Q: The target is a protein tyrosine phosphatase from Enterobacter, an enzyme of the family that removes phosphate groups from tyrosine; the sequence may be one domain of it. The binder is a 90-residue minibinder. Which surface is at stake?
Target sequence: MFRRILVICTGNICRSPAGERLLRRALPGVVVDSAGTLGITGYPADRMMQAVCEAGGISLDGHLSRPVTPSLMRVYDLLLAMEQSHISHLTALAPEARGKILLFSHWSENVSHKNINDPYGQNRQAFEQVFFQLEQAARAWAQHLRG
Starting binder: MEEEEEKRLKYIRKNAERLLRLIAEAEEKAKKSPYYKKFRRKSKKFTRKIKKEIKKLKEADPEERIYRYFKLLREMSKFLFGLEGKEVLQ

Here is the predicted structure of the unmutated complex.
């Protein structure tokens, strides 16, 4: 059973904060945190993502962005990234961690590719689509880990 | 509010300087690739973009500055660590 999961996107303001909170809700008793491959320290979650998450029953209150580091990656049992480019970045940063890096959407069904695209700079519908993808993926992780 | 924005502006500048270092490291690695000339041209373009955005930070609306910065991060991450960068830097 995984005990500590780190959710990763680029900036740590849209996808990974939402994914973090959705997965934390889906996996009671598991520590779930987030970071960004190129994130800055101390920036709150994107306001549109906050609004979409609130509408879906998920609070992003208290989230502050941070960059991923090799030392941070060692703390977690599983690293879940949004896109293949994130996996490439993380592998280059800490090659020894390759075996514990998967896509957030790893267990999601009926997708031709499993990237969860960046909604930043797009309309609310794009953010809602990302929220739905994250929610489905988080549910799939919960089902897999219970089984 | 203005103090919080100034703090975030400082962090954006620091991260932009880090990005410039990452680009320089990637250019050095790319020298061994037959695609070096194309890669170098693209990385110089991103470098100019980042420097231009840093220069404009004081004049732009804070939300617009942060929006442009995170969009630039996405493009850079894909360039350096996506399929294109993987072929050159591996």
């Amino acid at each position: 059973m995984f005990r500590r999961i780190l959710v990763i996107c680029t900036g740590n303001i849209c996808r990974s904060p939402a994914g973090e909170r959705l997965l934390r809700r889906a996996l009671p008793g598991v520590v779930v945190d987030s970071a960004g491959t190129l994130g800055i320290t101390g920036y709150p979650a994107d306001r549109m993502m906050q609004a979409v998450c609130e509408a879906g029953g998920i609070s992003l209150d208290g989230h502050l962005s941070r960059p991923v580091t090799p030392s941070l990656m060692r703390v977690y049992d599983l690293l879940l990234a949004m896109e293949q480019s994130h996996i490439s970045h993380l592998t280059a940063l800490a090659p020894e961690a390759r075996g514990k890096i998967l896509l957030f959407s790893h267990w999601s069904e009926n997708v031709s590719h499993k990237n969860i695209n960046d909604p930043y700079g797009q309309n609310r519908q794009a953010f809602e689509q990302v929220f739905f993808q994250l929610e489905q993926a988080a549910r799939a992780w919960a089902q897999h880990l219970r089984g | 509010m203005e103090e919080e924005e100034e703090k975030r502006l400082k962090y954006i500048r620091k991260n932009a300087e880090r990005l410039l270092r990452l680009i320089a490291e990637a250019e050095e690695k790319a020298k061994k690739s037959p695609y070096y000339k194309k890669f170098r041209r693209k990385s110089k373009k991103f470098t100019r973009k980042i420097k231009k955005e840093i220069k404009k930070l004081k004049e732009a609306d804070p939300e617009e500055r942060i929006y442009r910065y995170f969009k630039l991060l996405r493009e850079m991450s894909k360039f350096l660590f996506g399929l294109e960068g993987k072929e050159v830097l591996q």

A: The site combines target loops around Thr10 to Ile13, Thr37 to Pro44, Pro67 and Asp118 to Gln122 with helical residues Arg47, Ser85, His86, Ser88, His89 and Ala92. It offers nonpolar side chains, aromatic rings, charges and exposed backbone. Every structure and outcome discussed here is computed, and only experiments could confirm them.

Q: The first trial pairs arginine 8 to leucine, in the binder's helix 1, with phenylalanine 81 to tyrosine, in helix 3. The starting design has no trustworthy placement on the target, so the old contacts are unknown. Categorise the pair: affinity-enhancing, affinity-reducing or affinity-neutral.

A: Predicted affinity-reducing, so the reference stays as it was. The new side chains have no reliable placement either, so contacts cannot explain the result or separate the two substitutions.

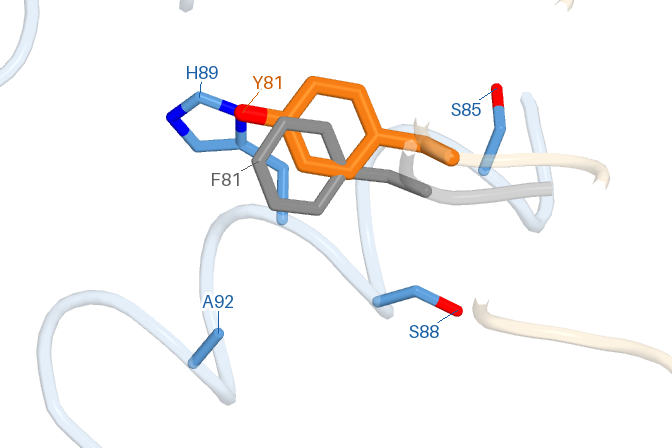
Close-up of phenylalanine 81 to tyrosine, old side chain gray and new one orange, with target residues Ser85, Ser88, His89 and Ala92 in blue. Here and below, any dashes link polar atoms that lie close in one sampled model; the discussion ignores those that don't recur across predictions.

Q: The next trial is phenylalanine 70 to aspartate, in helix 3, again with no dependable contacts for the old residue. Is it harmful or helpful to the complex with the target?

A: Harmful, by prediction; the reference is unchanged. The pose remains unreliable, but a likely reason is that a small, charged side chain replaces a large aromatic one.

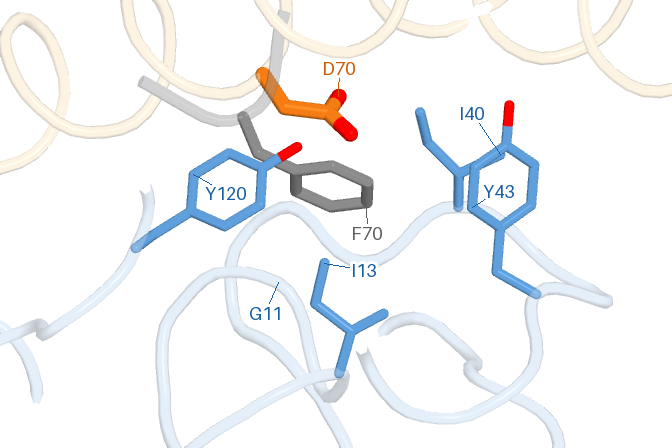
Close-up of phenylalanine 70 to aspartate, with target residues Gly11, Ile13, Ile40, Tyr43 and Tyr120.

Q: Now tyrosine 11 to leucine, in helix 1, comes with glutamine 90 to histidine, at the chain's end. Neither old residue has a readable contact. Classify the effect on interface affinity: enhancing, neutral or detrimental?

A: Enhancing, in the model's estimate, and both substitutions enter the reference. The interface can now be read: Leu11 rests against the target's Gly42 and Tyr43, while His90 has no lasting contact. Nonpolar leucine plausibly suits that spot, but the trial doesn't isolate its share.

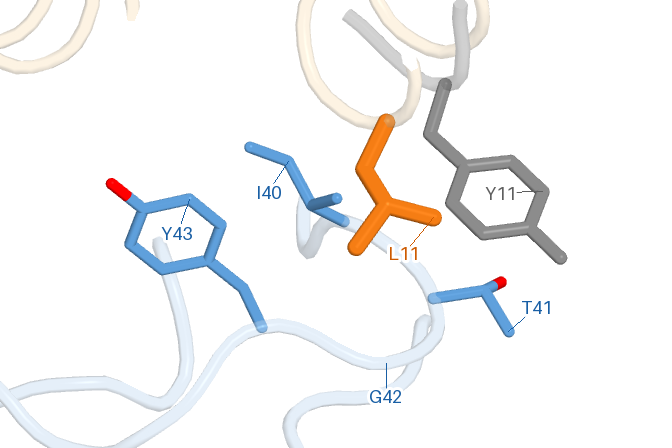
Close-up of tyrosine 11 to leucine, with target residues Ile40, Thr41, Gly42 and Tyr43.

Q: This trial combines leucine 19 to tryptophan, in helix 1, with histidine 90 to methionine. Leu19 lies against the target's Leu38; His90 touches nothing consistently. Categorise the pair: enhancing, reducing or neutral for affinity.

A: Affinity-reducing, as predicted, so Leu19 and His90 stay. The model no longer places the binder reliably. Tryptophan may be too bulky for leucine's place, though the pair leaves that unproven.

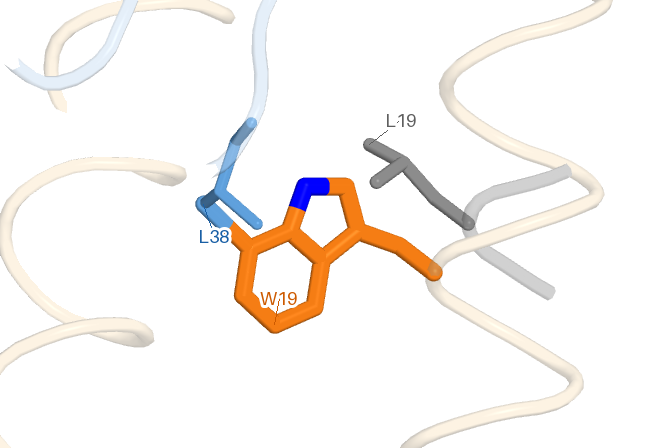
Close-up of leucine 19 to tryptophan, with target residue Leu38.

Q: Serine 77 to glutamine, in helix 3, is tried alone. Ser77 makes only marginal contact with the target's Thr10, Thr37, Leu38, Ser85 and His86. Harmful or helpful to the complex?

A: Helpful, and by a large predicted margin; Gln77 joins the reference. It sits against Thr10 and His86, and its side chain hydrogen-bonds to Thr37, His89 and the backbone of Ser85. Elsewhere, the binder's Ile66 gains Tyr43 and Phe70 gains Gly11, while Leu11 loses Gly42. The longer, polar side chain probably reaches partners that serine cannot.

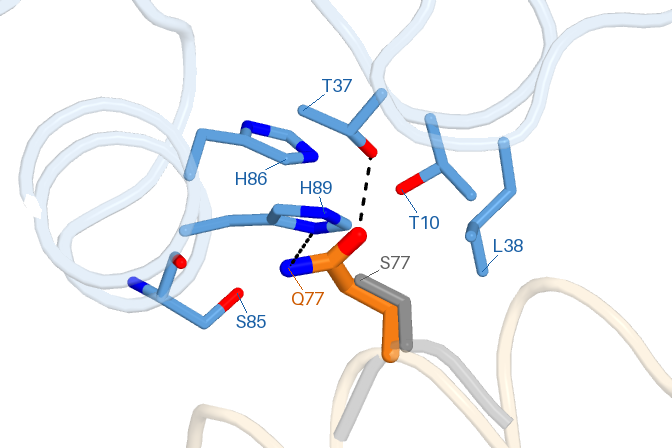
Close-up of serine 77 to glutamine, with target residues Thr10, Thr37, Leu38, Ser85, His86 and His89.

Q: Next, asparagine 15 to phenylalanine, in helix 1, joins leucine 73 to tryptophan, in helix 3. Asn15's side chain hydrogen-bonds to the backbone of the target's Leu38 and Gly39 and lies against Ile40; Leu73 meets Leu38. Enhancing, neutral or detrimental for affinity?

A: Strongly detrimental, by prediction, and the reference keeps both old residues. The reliable pose is lost. Phenylalanine's side chain cannot replace asparagine's hydrogen bonds, a likely factor, but the tryptophan may contribute too.

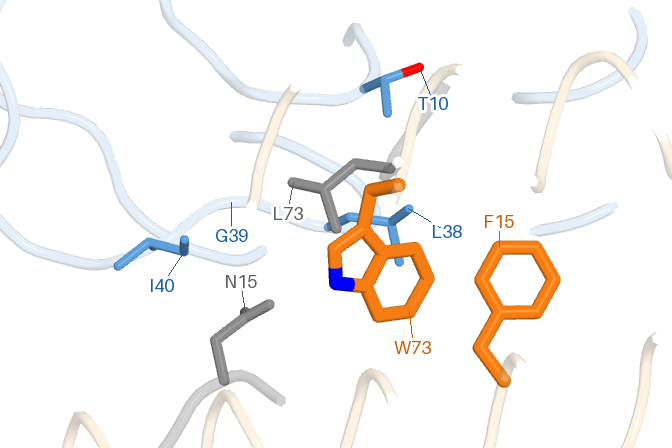
Close-up of leucine 73 to tryptophan and asparagine 15 to phenylalanine, with target residues Thr10, Leu38, Gly39 and Ile40.

Q: Isoleucine 66 to methionine, in helix 3, is paired with leucine 83 to aspartate, in a loop. Ile66 touches the target's Tyr43; Leu83 has no steady contact. How should the pair be categorised for affinity?

A: As affinity-enhancing, on the prediction, and both changes are carried forward. Met66 keeps Tyr43, Asp83 still touches nothing steadily, and Leu73 gains Ile40. These small differences don't clearly explain the improvement or say which substitution matters.

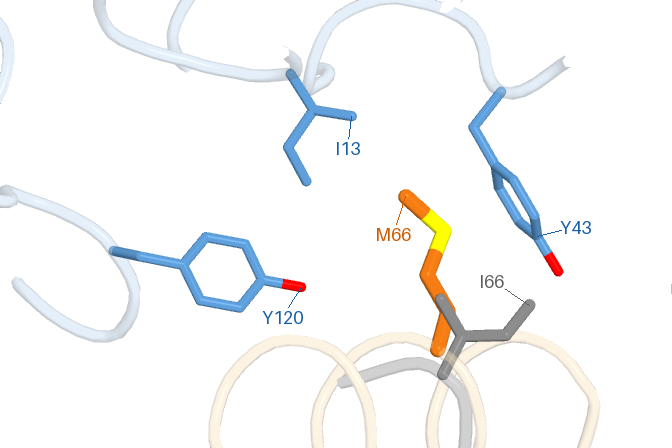
Close-up of isoleucine 66 to methionine, with target residues Ile13, Tyr43 and Tyr120.

Q: Here asparagine 15 to arginine accompanies tyrosine 67 to phenylalanine, in helix 3. Asn15 hydrogen-bonds to the backbone of the target's Leu38 and touches Ile40; Tyr67 lies against Tyr120 and Gly121. Is the pair harmful or helpful?

A: Harmful, with a large predicted loss; the reference stands. Arg15 keeps Ile40 but not the hydrogen bond, whereas Phe67 keeps both of tyrosine's contacts. Leu11 gains Ile40 and Met76 gains Leu38, but Leu19 loses Leu38 and Leu73 loses Ile40. Arginine's greater size and charge may suit asparagine's place poorly, though the trial doesn't isolate it.

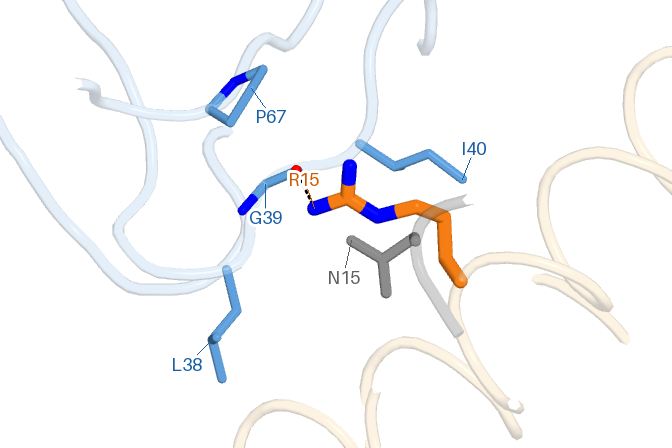
Close-up of asparagine 15 to arginine, with target residues Leu38, Gly39, Ile40 and Pro67.

Q: Methionine 66 to threonine comes with glycine 85 to phenylalanine, in a loop. Met66 touches the target's Tyr43; Gly85 has no lasting contact. Enhancing, neutral or detrimental?

A: Enhancing, according to the prediction, so Thr66 and Phe85 enter the reference. Thr66 still meets Tyr43, and Phe85 makes no steady contact. The contacts leave the gain unexplained and unassigned.

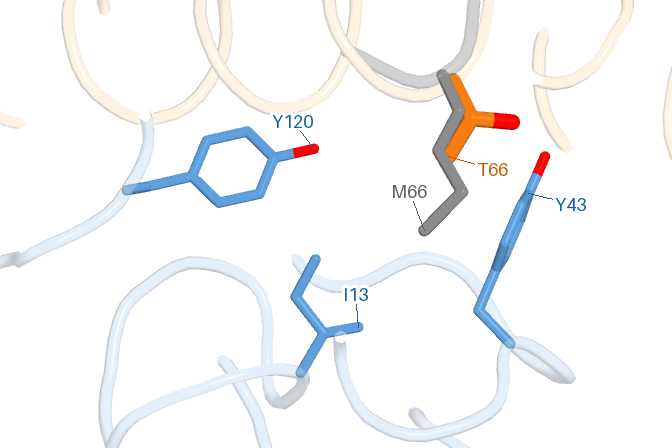
Close-up of methionine 66 to threonine, with target residues Ile13, Tyr43 and Tyr120.

Q: Arginine 18 to tyrosine, in helix 1, is a single substitution. Arg18's side chain hydrogen-bonds to the backbone of the target's Thr37. Affinity-enhancing, affinity-reducing or affinity-neutral?

A: Affinity-neutral, or close to it, by prediction; Arg18 stays in the reference. Tyr18 lies against Leu38 and hydrogen-bonds to His89, while Leu73 loses Ile40. Tyrosine is also polar, so one hydrogen bond may roughly compensate for another.

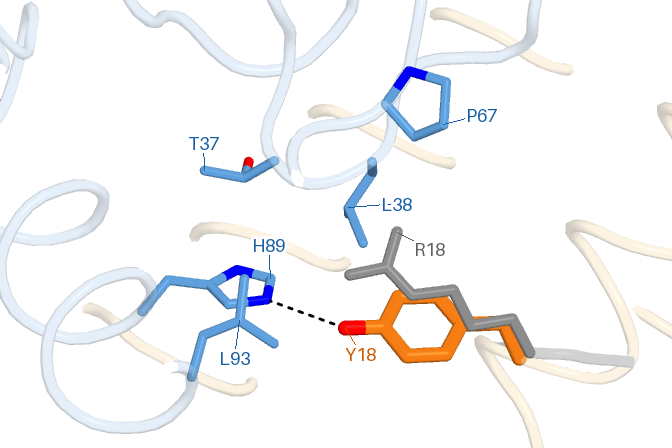
Close-up of arginine 18 to tyrosine, with target residues Thr37, Leu38, Pro67, His89 and Leu93.

Q: Arginine 18 to serine is combined with arginine 74 to tyrosine, in helix 3. Arg18 has its hydrogen bond to the Thr37 backbone; Arg74 touches the target's Asp118 and forms a salt bridge with it. Helpful or harmful to the complex?

A: Harmful, the model predicts, and both arginines remain. Ser18 has no steady contact. Tyr74 touches Asp118 and the target's Glu83, with a hydrogen bond to Glu83, and the binder's Lys78 gains a salt bridge with Glu83. Serine is probably too short to replace arginine's contact, but the cost cannot be divided between the two positions.

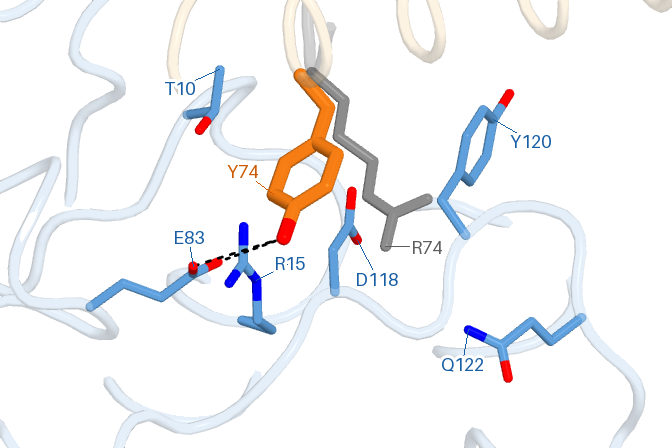
Close-up of arginine 74 to tyrosine, with target residues Thr10, Arg15, Glu83, Asp118, Tyr120 and Gln122.

Q: Two neighbours change next: arginine 18 to asparagine and leucine 19 to serine. Arg18 holds the Thr37 backbone, and Leu19 lies against the target's Leu38. Classify the effect on affinity.

A: Detrimental, and severely so in the prediction; the reference is kept. Neither new residue has a steady contact. Met76 gains Leu38, but Phe70 and Leu73 both lose Ile40. Small, polar serine is a plausible poor match for Leu38, though the asparagine may also contribute.

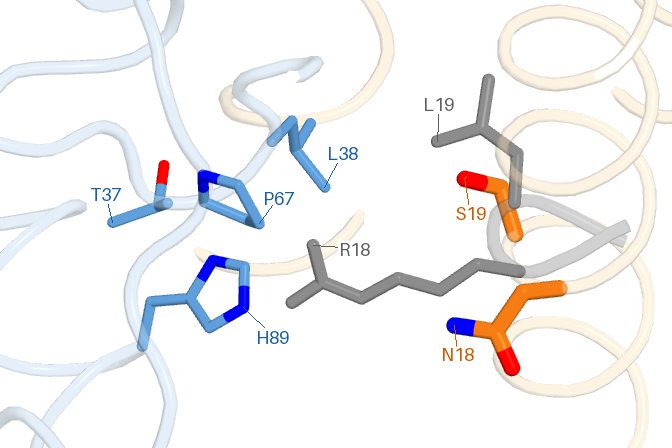
Close-up of arginine 18 to asparagine and leucine 19 to serine, with target residues Thr37, Leu38, Pro67 and His89.

Q: Arginine 74 to phenylalanine is tried with phenylalanine 81 to tryptophan. Arg74 has its contact and salt bridge with Asp118; Phe81 lies against the target's Ser85, Ser88 and His89. Which category fits the pair?

A: Affinity-neutral, as predicted, and the reference doesn't change. Phe74 gives up the salt bridge but touches Thr10, Asp118 and Tyr120; Trp81 keeps all of Phe81's contacts. Added aromatic contact may offset the lost charge pairing.

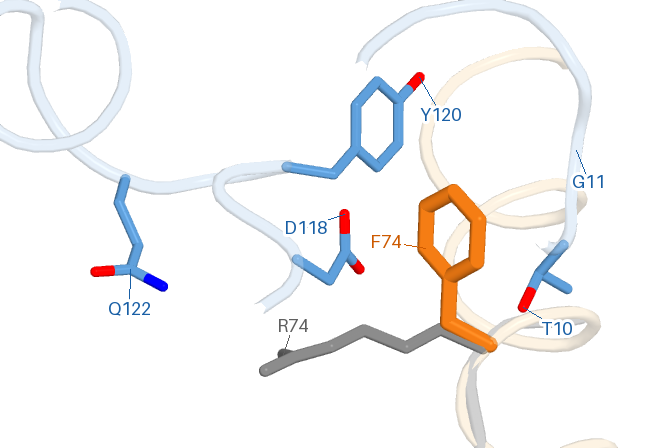
Close-up of arginine 74 to phenylalanine, with target residues Thr10, Gly11, Asp118, Tyr120 and Gln122.

Q: Phenylalanine 70 to glutamate is a single substitution. Phe70 touches the target's Gly11, Ile13, Ile40, Tyr43 and Tyr120. Is the change harmful or helpful?

A: Very harmful, by prediction; Phe70 stays. No reliable pose remains. A charged side chain without a ring is probably a poor substitute among these largely nonpolar and aromatic neighbours.

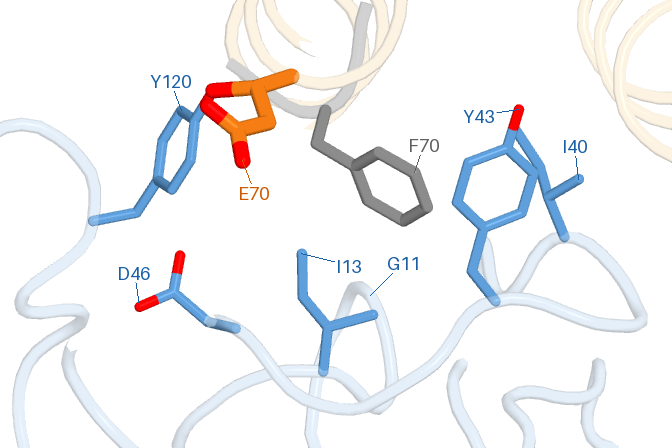
Close-up of phenylalanine 70 to glutamate, with target residues Gly11, Ile13, Ile40, Tyr43, Asp46 and Tyr120.

Q: Phenylalanine 70 to methionine now comes with glutamine 77 to valine. Phe70 has the same five neighbours; Gln77 touches Thr10 and His86 and hydrogen-bonds to Thr37, His89 and the Ser85 backbone. Enhancing, neutral or detrimental?

A: Detrimental, with a large predicted drop, so the reference keeps both residues. The binder's placement is again unreliable. Valine's side chain cannot form glutamine's hydrogen bonds, a likely part of the loss, but methionine's share is unresolved.

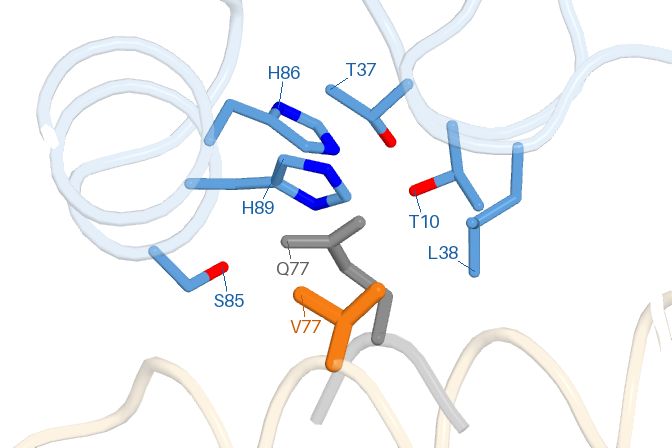
Close-up of glutamine 77 to valine, with target residues Thr10, Thr37, Leu38, Ser85, His86 and His89.

Q: Leucine 11 to methionine is paired with leucine 73 to alanine. Leu11 only grazes the target's Ile40 and Thr41; Leu73 lies against Leu38 and Ile40. Categorise the pair's effect on affinity.

A: Affinity-neutral, in the prediction; the reference is retained. Met11 settles against Ile40, while Ala73 keeps only Leu38. Ile12 gains Tyr43, and Tyr69's side chain gains a hydrogen bond to the Leu38 backbone. Asn15 loses its bond there, Tyr67 loses Gly121 and Phe70 loses Ile40. These gains and losses may balance.

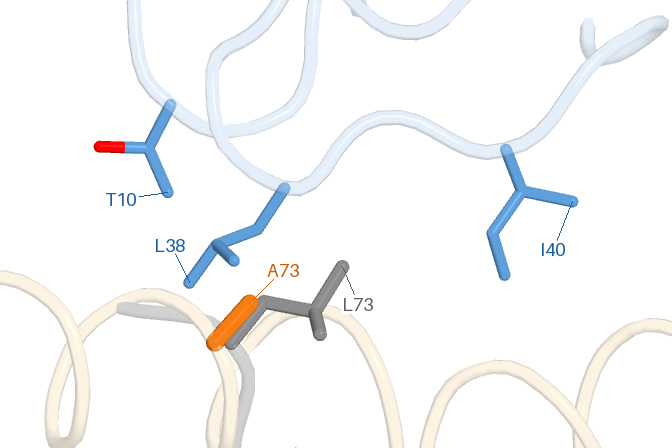
Close-up of leucine 73 to alanine, with target residues Thr10, Leu38 and Ile40.

Q: Glutamate 63 to glutamine, in helix 3, is tried alone. Glu63 forms a salt bridge with the target's Arg47. Helpful or harmful?

A: Neither; it is predicted to be roughly neutral, and Glu63 stays. Gln63 makes only slight contact with Arg47. Glutamine has no charge to pair with arginine, so the salt bridge probably contributes little overall.

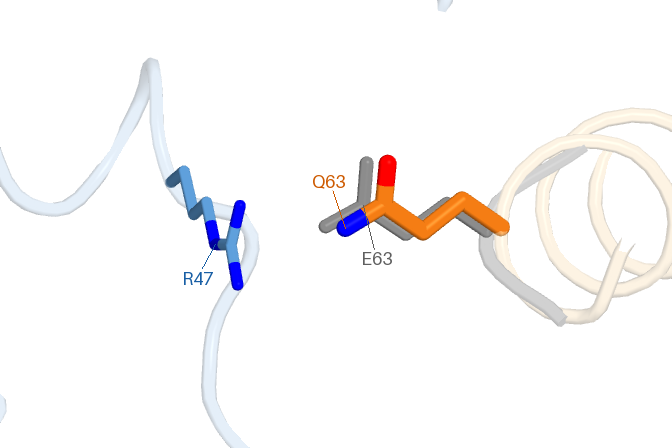
Close-up of glutamate 63 to glutamine, with target residue Arg47.

Q: Which design is the overall best?

A: The reference set by the trial that introduced Thr66 and Phe85. It differs from the start by Leu11, Thr66, Gln77, Asp83, Phe85 and His90, and is predicted to bind far better, with a confidently modelled interface.
Final binder: MEEEEEKRLKLIRKNAERLLRLIAEAEEKAKKSPYYKKFRRKSKKFTRKIKKEIKKLKEADPEERTYRYFKLLREMQKFLFGDEFKEVLH

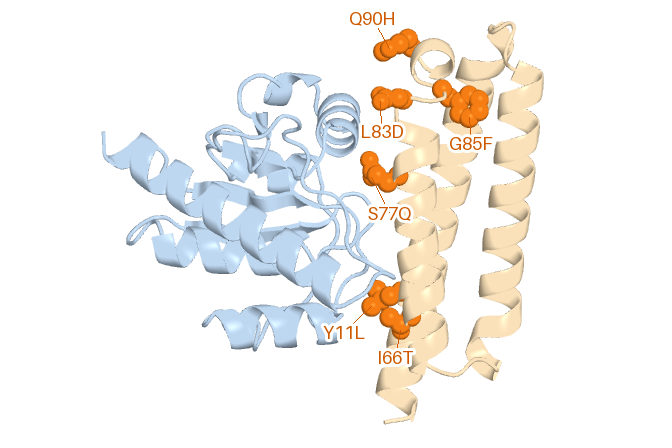
The whole final complex, with the target pale blue, the binder pale orange and the side chains that differ from the start shown as orange spheres.

Q: What does this target want from a binder?

A: The predictions favor a large aromatic residue at 70, amid Gly11, Ile13, Ile40, Tyr43 and Tyr120; acidic replacements fare badly there even alone. They also favor a long, hydrogen-bonding side chain at 77, where glutamine far outperforms serine.

On helix 1, asparagine at 15 and leucine at 19 look well matched to the stretch from Leu38 to Ile40. Phenylalanine or arginine at 15, and tryptophan or serine at 19, appear only in losing pairs, so avoiding them is sensible but not proven. Position 18 seems to want a side chain long enough to reach the target: arginine and tyrosine score alike, while serine and asparagine lose contact in pairs that do worse.

Other positions look more tolerant. Threonine at 66 keeps Tyr43 in the best design. Position 74 can pair its charge with Asp118 or, alongside tryptophan 81, use an aromatic ring. Aromatic contact at 81 suits Ser85, Ser88 and His89, and the charge at 63 seems dispensable. The safest course is to preserve Phe70 and Gln77 first, then the helix 1 contacts, and to explore elsewhere.